# Edits to an antibody Fv against the quinol monooxygenase YgiN

The target was the quinol monooxygenase YgiN from Streptomycetaceae, possibly a single domain of the full protein.

Target sequence: MSVVVTAVVHPKQGKLEEALAAYGRYIDAVHAEPGCELYALHTDGSSIVVIEKWASRADLDAHAKGEVLAALGPELDALRERPADVTVLEPRPAGGGRGAL

Starting Fv, VH then VL: VH: EVQLQESGPSLVKPSQTLSLTCSVTGDFSEFTPRSWIRKFPGNKLEYMGYIYSTSFTLYHPSLKSRISITRDTSKNQYYLQLNSVTTEDTATYYCASGNVYVWGAGTTVTVSS VL: DIVLTQSPATLSVTPGDSVSLSCRASQSIMSFLHWYQQKSHESPRLLIKYAKKLESGIPSRFSGSGSGTDFTLSINSVETEDFGMYFCQQVLHKLVTFGGGTKLEIK

Predicted structure:
């Protein structure tokens, strides 16, 4: 059963681009993790929103404990105001392809 | 798929500025790190630095005083400038994208009188 | 700086032989190591990513192993097209570094 995640990151003032660059160095590694179906960066100009899809909760849990976050996490901690706001969501697809992640 | 192609002079005199262009075609991602790498005679590779977006750069510490990496998003290009070159800068220069998964064909630059 | 030391510097083999190439990191890079092949007059070609993951389109005779500081690229039954230079690259730290290379040549 797949899961969707939103992670909202709040960079320190002036650190948005550096935080995005940090994600950029690791994004391909995340995409290579088992069960990663989507890991997509977004910004509104002040915050970063990562929208994720994982094939199972077990795959998400492995990601959370994996080497990529072990490397990226400390770097982001230095660049952000506070811990990311992470929400794990159950997909509720509707309306064919446009209604599903 | 993305393709990268280097262009610029093949011969530069000592003390001058080496200027190279990387042209990017295909599936363009403006938010992928854009790198310059060089291979010296003898097959030693050196990561020179990257630009992310238009505002964030990271350079090899030994080059920091004389390197500049910039980009022009309207032309799908990014650039290397290396000031005050010496014969030790003779190398094949590559542009690369992502975590250096995709490499350009390379361009050989000789620094000689 | 993370130093990557490749050994041997040169391997001379006959097609059909199986070989192993070593890359050793000066400090742990976890699994953040890539292997490239570079033939004369060509750009580097990615073979293995993240120590063990075979890149799409690369023959299955190539494999990677290791983590931390010690990494191995293996070629089972070398073919004539495999001769050339092999480089390892670490991508854990902001300053990417490369090994000095191993030349695989025909005996």
């Amino acid at each position: 059963m797949s899961v969707v995640v939103t992670a909202v990151v709040h960079p320190k003032q002036g650190k948005l681009e550096e935080a995005l660059a940090a994600y950029g160095r690791y994004i391909d590694a995340v995409h290579a993790e088992p069960g990663c179906e989507l890991y997509a960066l977004h910004t509104d100009g002040s915050s970063i929103v990562v929208i994720e899809k994982w094939a199972s909760r077990a795959d998400l849990d492995a990601h959370a404990k994996g080497e990529v976050l072990a490397a990226l996490g400390p770097e982001l901690d230095a660049l952000r105001e506070r811990p990311a706001d992470v929400t794990v969501l159950e997909p509720r697809p509707a309306g064919g392809g446009r209604g599903a992640l | 798929e993305v393709q990268l192609q280097e262009s610029g002079p093949s011969l530069v005199k000592p003390s001058q500025t080496l200027s190279l262009t990387c042209s990017v075609t295909g599936d363009f991602s403006e938010f992928t790190p854009r790198s310059w790498i060089r291979k010296f005679p003898g097959n030693k590779l050196e990561y020179m630095g990257y630009i992310y977006s238009t505002s964030f750069t990271l350079y090899h510490p030994s080059l920091k005083s004389r390197i500049s990496i910039t980009r022009d998003t309207s032309k799908n290009q990014y650039y290397l400038q290396l000031n005050s070159v010496t014969t030790e800068d003779t190398a094949t220069y590559y542009c690369a994208s992502g975590n250096v998964y995709v490499w350009g064909a390379g361009t050989t630059v000789t620094v000689s009188s | 700086d993370i130093v990557l030391t490749q050994s041997p510097a040169t391997l001379s083999v006959t097609p059909g032989d199986s070989v192993s190439l070593s890359c050793r990191a000066s400090q742990s890079i976890m699994s953040f190591l890539h292997w490239y092949q570079q033939k004369s007059h060509e750009s580097p070609r990615l073979l293995i990513k993240y120590a063990k993951k075979l890149e799409s389109g690369i023959p299955s005779r190539f494999s990677g192993s290791g983590s931390g500081t010690d990494f191995t690229l293996s070629i089972n039954s070398v073919e004539t097209e495999d001769f050339g230079m092999y480089f390892c690259q670490q991508v854990l730290h902001k300053l990417v570094t490369f090994g000095g290379g191993t030349k695989l040549e025909i005996k």

No measured affinities underlie the comparisons below: the structures and the outcomes alike were computed. Residues are numbered sequentially along each chain shown, not by an antibody scheme.

## The site

The site lay on target helices. It combined small nonpolar residues (Leu20, Ala21, Ala29, Ala32, Val68, Ala71) with acidic ones (Glu17, Glu18, Asp28, Glu67, Glu75) and one prominent base, Arg25. In the starting model, VH Tyr52 and Phe56 covered Leu20 and Ala21, while VH Tyr50 and Asn99 met Arg25. VL Phe32 lay against Tyr26, Glu67, Val68 and Ala71, and VL Tyr50 against Asp28, Ala29 and Ala32. Each trial was compared with the reference, the best design so far, which at first was the starting Fv.

## Trial 1: VH Tyr50Trp/Tyr52Arg

Both edits fell in CDR-H2. Tyr50 hydrogen-bonded to and packed against target Arg25; Tyr52 covered Leu20 and Ala21. The predicted affinity conferred by Tyr50Trp/Tyr52Arg trailed that of the reference by a wide margin, so the reference stood. The variant's modelled pose was too uncertain to read contacts from. Arginine would have put a charge over a nonpolar patch, a plausible cause, but the pair could not be separated here.

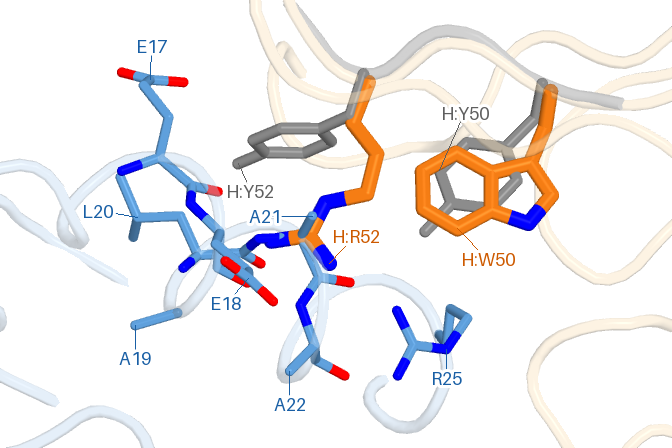
Close-up of VH Tyr50Trp/Tyr52Arg laid onto the earlier design's pose, with old side chains gray, new ones orange and target residues, including Leu20, Ala21 and Arg25, blue. Dashes in these pictures mark polar contacts in a single prediction; the text counts only contacts that most of the models share.

## Trial 2: VL Lys53Tyr/Leu92Tyr

Lys53, in CDR-L2, packed against target Ala32 and hydrogen-bonded through its side chain to that residue's backbone. Leu92, in CDR-L3, made a backbone hydrogen bond to Tyr26. With both edits in place, the reference was predicted to be roughly matched as a binder of the target, and it was kept. Tyr53 lost its steady contact, whereas Tyr92 kept the backbone bond and added packing on Ala71; VL Met30 also reached Ala70. The gains and losses may simply have offset each other.

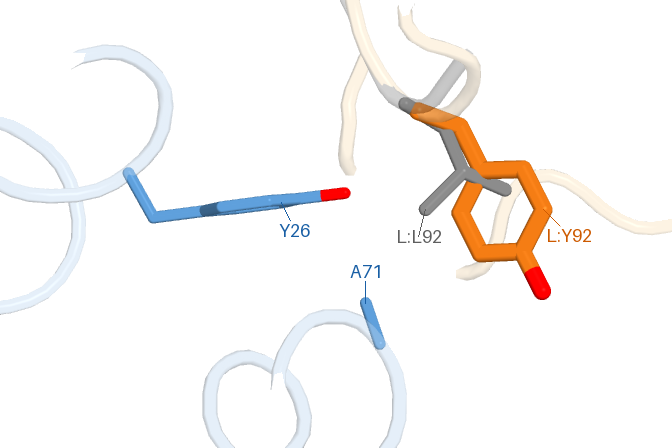
Close-up of VL Leu92Tyr, with target residues Tyr26 and Ala71.

## Trial 3: VL Ser31Trp/Lys94His

Ser31, in CDR-L1, bonded to target Glu67 through both its backbone and its side chain. Lys94, in CDR-L3, packed on Arg25. Per the model, binding after the two edits moved sharply downward relative to the reference, which was retained. Trp31 kept a side-chain bond to Glu67 and packed on Ala29 and Val68, but the backbone bond was gone. His94 still packed on Arg25. VL Phe32 exchanged Glu67 for Ala29, while VH Asn99 left Arg25 for a hydrogen bond to Asp28, and VH Ser53 bonded to Glu17. The large indole may have displaced its neighbors, though the histidine could have contributed.

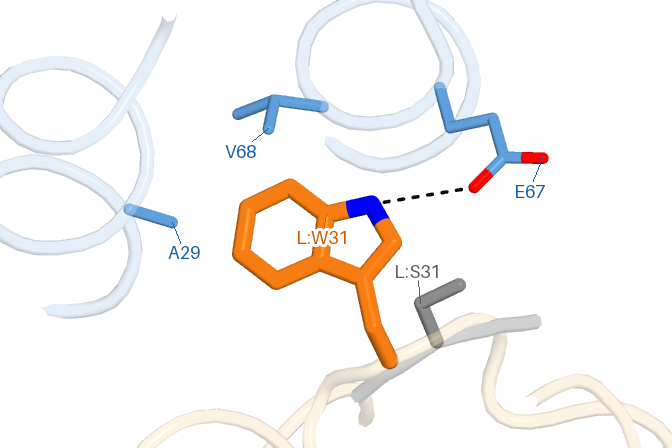
Close-up of VL Ser31Trp, with target residues Ala29, Glu67 and Val68.

## Trial 4: VL Lys94Pro

This edit changed Lys94 alone, which packed on target Arg25. The affinity conferred by Lys94Pro was predicted to be about equal to that of the reference, and the reference was unchanged. Pro94 still packed on Arg25, though VL Tyr50 no longer packed on Asp28. Lysine and arginine carry like charges, so the lost amine had probably contributed little.

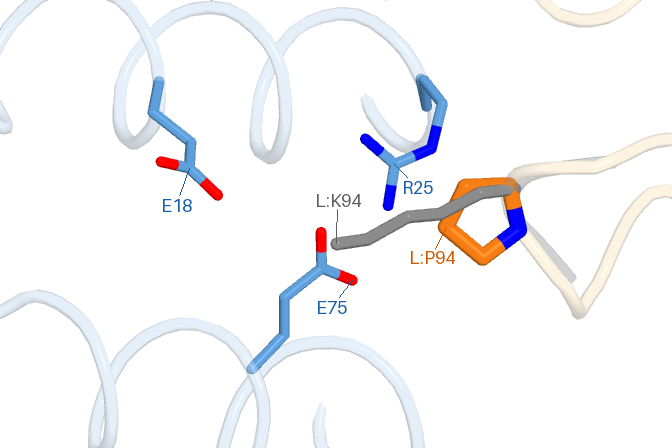
Close-up of VL Lys94Pro, with target residues Glu18, Arg25 and Glu75.

## Trial 5: VH Tyr52Ile/VL Ser31Tyr

Here Tyr52, which covered target Leu20 and Ala21, changed together with Ser31, which was doubly bonded to Glu67. With these edits, the reference was predicted to remain much the better binder of the target, and it was kept. No reliable pose emerged, so the new contacts were unknown. Isoleucine is nonpolar but lacks an aromatic ring, and tyrosine is far bulkier than serine; either change, or both, may have been costly.

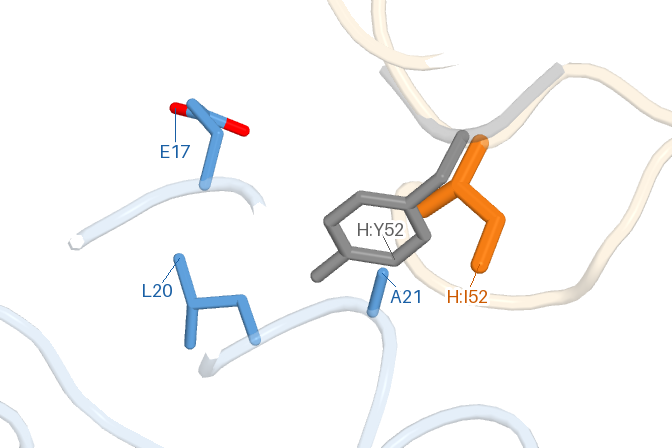
Close-up of VH Tyr52Ile, with target residues Glu17, Leu20 and Ala21.

## Trial 6: VH Ser55Tyr/VL Ser31Met

Ser55, in CDR-H2, made only marginal contact with target Glu17; Ser31 held its two bonds to Glu67. Per the model, binding after these edits moved neither clearly up nor down, and the reference stood. Tyr55 packed on Glu17, but Met31 gave up both hydrogen bonds for slight contact with Glu67 and Val68. Elsewhere, VH Ser53 bonded to Glu17, VL Lys94 formed a salt bridge with Glu18, and VH Tyr101 lost Asp28. The new contacts near Glu17 and Glu18 may have paid for those lost at Glu67.

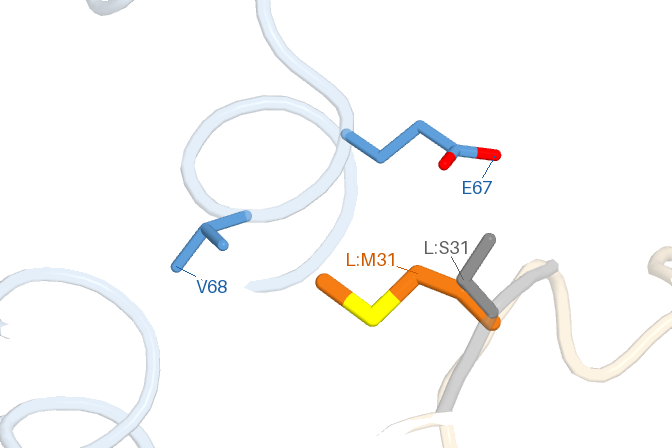
Close-up of VL Ser31Met, with target residues Glu67 and Val68.

## Trial 7: VL Phe32Tyr

Phe32, in CDR-L1, packed on target Tyr26, Glu67, Val68 and Ala71. This edit added only a hydroxyl. The predicted affinity conferred by Phe32Tyr trailed that of the reference, which was retained. Tyr32 formed side-chain hydrogen bonds to the backbone of Glu67 and Val68, yet it no longer packed on Val68 or Ala71. VL Ser31 lost its backbone bond to Glu67, Met30 its packing there, and Tyr50 its packing on Asp28, while Lys94 gained a salt bridge with Glu18. A polar group probably suited this largely nonpolar pocket poorly.

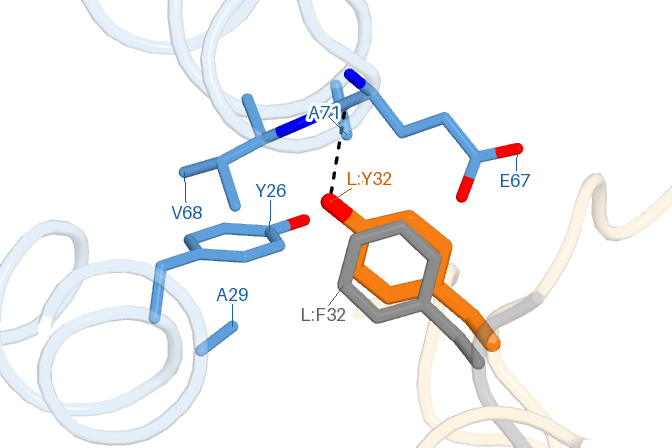
Close-up of VL Phe32Tyr, with target residues Tyr26, Ala29, Glu67, Val68 and Ala71.

## Trial 8: VH Ser53Val/VL Ser31Gln

Ser53, in CDR-H2, only grazed target Glu17, while Ser31 again supplied the bonds to Glu67. With both edits, the reference was predicted to be by far the better binder of the target, and it remained in place. Val53 and Gln31 each made only marginal contact, with Glu17 and Glu67 respectively. VL Lys94 packed on Glu75, and Lys53 lost its bond to Ala32. Losing the Glu67 bonds may have hurt, but Met31 had lost them too without a net penalty, so the contacts did not fully explain the size of the drop.

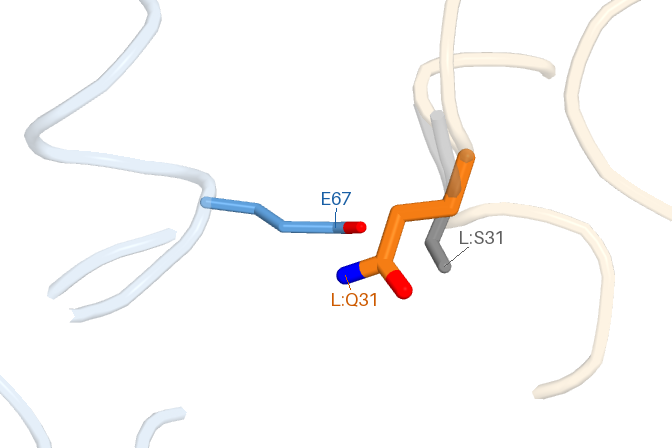
Close-up of VL Ser31Gln, with target residue Glu67.

## Trial 9: VL Phe32Lys/Lys53Ala

The edits replaced Phe32, in its pocket of target Tyr26, Glu67, Val68 and Ala71, and Lys53, which bonded to the backbone of Ala32. Per the model, binding moved far downward relative to the reference, which was kept. The pose was again too uncertain to interpret. A charged, flexible lysine was probably a poor substitute for an aromatic ring, although the alanine's share was unknown.

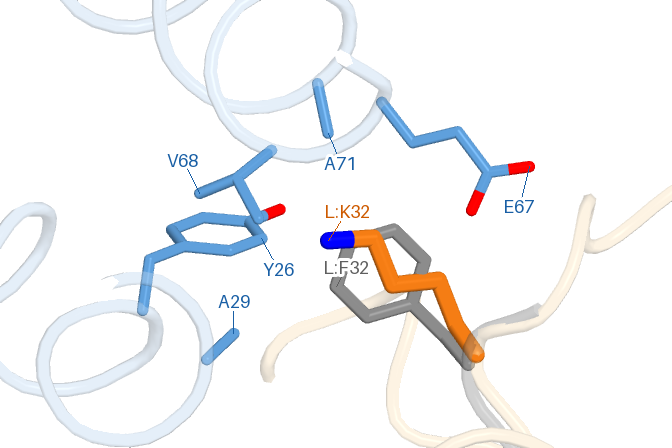
Close-up of VL Phe32Lys laid onto the earlier design's pose, with target residues Tyr26, Ala29, Glu67, Val68 and Ala71.

## Trial 10: VH Tyr52Gly/VL Tyr50Asn

Two tyrosines were replaced: VH Tyr52, over target Leu20 and Ala21, and VL Tyr50, which packed on Asp28, Ala29 and Ala32 and bonded to the backbone of Ala29. The affinity conferred by the pair was predicted to trail that of the reference by a wide margin, and the reference stood. No dependable pose was obtained. Both edits removed aromatic surface, which probably weakened the packing, but their shares could not be told apart.

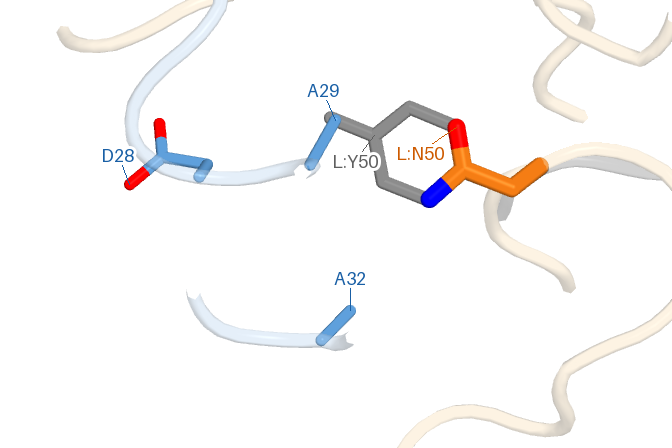
Close-up of VL Tyr50Asn, with target residues Asp28, Ala29 and Ala32.

## Trial 11: VH Tyr50Trp

One edit from Trial 1 was now tested alone, at the tyrosine that bonded to and packed on target Arg25. With Tyr50Trp, the reference was predicted to be about matched as a binder of the target, and it was retained. Trp50 lost the hydrogen bond but kept the packing, and VH Asn99 gained packing on Asp28. Another large aromatic side chain could evidently serve here in the model. Tryptophan alone therefore did not account for the loss in Trial 1, which required Arg52, by itself or in combination.

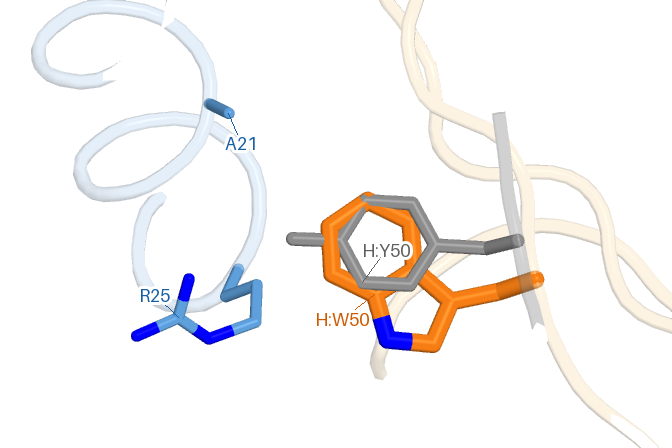
Close-up of VH Tyr50Trp, with target residues Ala21 and Arg25.

## Trial 12: VH Tyr52Phe

This edit removed only the hydroxyl from the tyrosine covering target Leu20 and Ala21. Per the model, binding after Tyr52Phe held about level with the reference, which was unchanged. Phe52 kept both contacts and added Gly24; VH Phe31 packed on Leu20, and Ser53 bonded to Glu17. The hydroxyl had made no listed bond to the target, so its loss probably cost little.

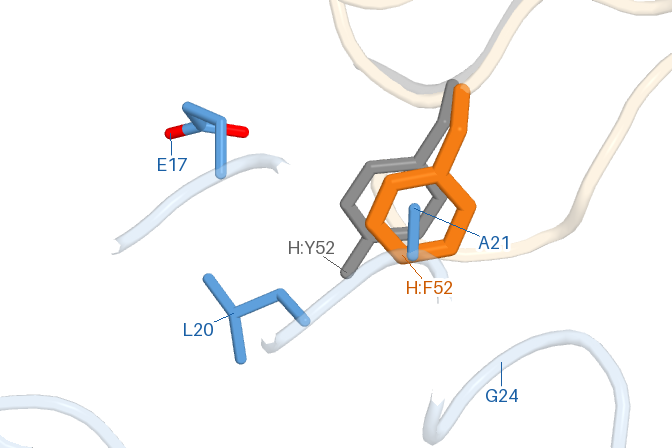
Close-up of VH Tyr52Phe, with target residues Glu17, Leu20, Ala21 and Gly24.

## Trial 13: VH Phe28Ser/VL Lys94Ala

Phe28, in CDR-H1, had no steady contact with the target; Lys94 packed on Arg25. The predicted affinity conferred by Phe28Ser/Lys94Ala exceeded that of the reference, and this variant became the new reference. Ser28 also made no steady contact, Ala94 still packed on Arg25, and VH Ser53 gained a hydrogen bond to Glu17. Pro94 had removed the same lysine charge without benefit, so charge alone did not explain the gain, and the pair left its source open.

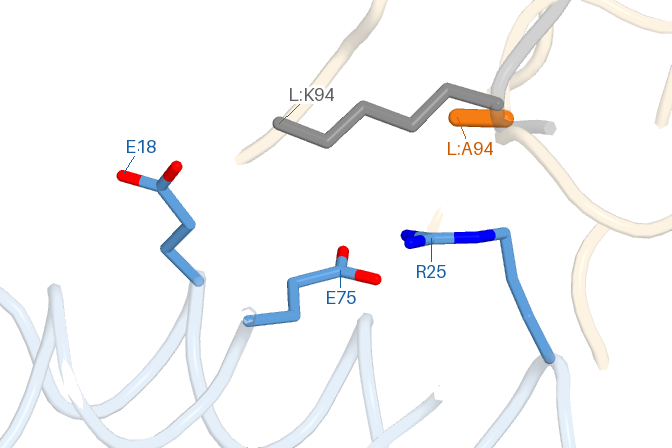
Close-up of VL Lys94Ala, with target residues Glu18, Arg25 and Glu75.

## Trial 14: VH Asn99Lys

In the new reference, Asn99, in CDR-H3, packed on target Arg25 and Asp28, and its side chain bonded to the backbone of Arg25. With Asn99Lys, the reference was predicted to be much the better binder of the target, and it was kept. Lys99 retained the bond and the packing on Arg25 but lost Asp28, and VH Ser53 lost its bond to Glu17. Placing a second positive charge beside Arg25 was probably unfavorable.

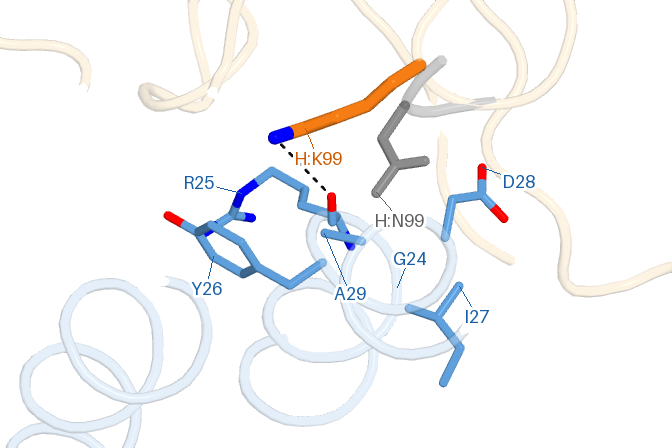
Close-up of VH Asn99Lys, with target residues including Arg25 and Asp28.

## Trial 15: VH Asn99Phe

The same asparagine, with the same contacts to target Arg25 and Asp28, was changed to an aromatic residue. Per the model, binding after Asn99Phe moved upward relative to the reference, and the variant was carried forward as the new reference. Phe99 packed on Arg25 without the former side-chain bond, and VH Pro33 packed on Gly24. A large, uncharged ring probably suited the arginine side chain better than lysine had.

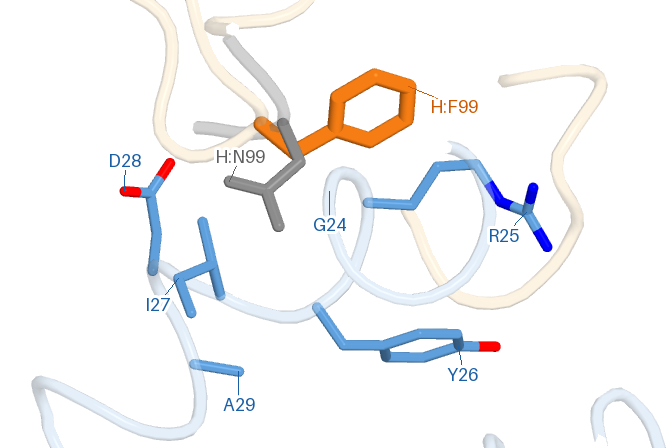
Close-up of VH Asn99Phe, with target residues including Gly24, Arg25 and Asp28.

## Trial 16: VL Lys53Ile/His93Gly

Lys53 bonded through its side chain to the backbone of target Ala32; His93, in CDR-L3, had no steady contact. The affinity conferred by the two edits was predicted to exceed that of the reference, and they were carried forward. Ile53 made only slight contact with Ala32. Gly93 formed backbone hydrogen bonds to Arg25 and Tyr26, while VL Leu92 lost its own to Tyr26. Removing the histidine side chain may have let the backbone come closer, although the isoleucine's share was not isolated.

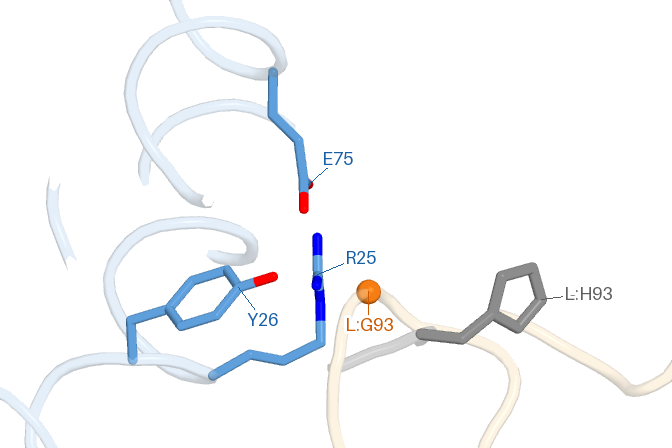
Close-up of VL His93Gly, with target residues Arg25, Tyr26 and Glu75.

## The best design

The best design was the variant from Trial 16, carrying VH Phe28Ser/Asn99Phe and VL Lys53Ile/His93Gly/Lys94Ala. It was predicted to bind far better than the starting Fv, through a confidently modelled interface.

Final Fv, VH then VL: VH: EVQLQESGPSLVKPSQTLSLTCSVTGDSSEFTPRSWIRKFPGNKLEYMGYIYSTSFTLYHPSLKSRISITRDTSKNQYYLQLNSVTTEDTATYYCASGFVYVWGAGTTVTVSS VL: DIVLTQSPATLSVTPGDSVSLSCRASQSIMSFLHWYQQKSHESPRLLIKYAKILESGIPSRFSGSGSGTDFTLSINSVETEDFGMYFCQQVLGALVTFGGGTKLEIK

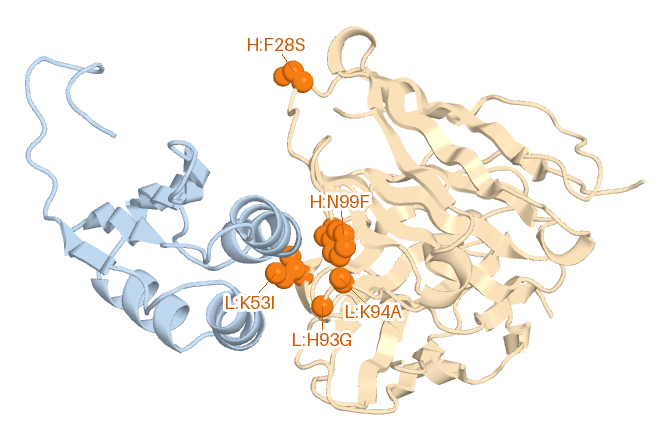
The whole final complex, with the target pale blue, the binder pale orange and the side chains that differ from the start shown as orange spheres.

## What this target wants from a binder

The predictions favored aromatic side chains at the core of the site. At VH 52, over target Leu20 and Ala21, tyrosine and phenylalanine served equally; arginine, isoleucine and glycine appeared only in paired edits that fell far behind. At VH 50, tyrosine or tryptophan could pack on Arg25. At VL 32, phenylalanine was preferred: even tyrosine was worse, and lysine, tested with another edit, fell much further. VL Tyr50 was best left alone, though its only replacement was also tested in a pair.

Arg25 favored a large uncharged ring from VH 99 and disfavored lysine there. At VL 94, a small uncharged residue was at least tolerated: proline was neutral, and alanine belonged to a favorable pair.

At VL 31, serine, bonded to Glu67, was the safest choice. Tryptophan, tyrosine and glutamine all occurred in much weaker pairs, and methionine in a neutral one. VL 53 seemed tolerant, since its lysine could be replaced in both neutral and favorable pairs. Glycine at VL 93 offered backbone bonds to Arg25 and Tyr26, though its benefit was never separated from that of Ile53. Overall, the predictions favored keeping the aromatic core, avoiding added positive charge beside Arg25, and testing paired edits singly before crediting either one.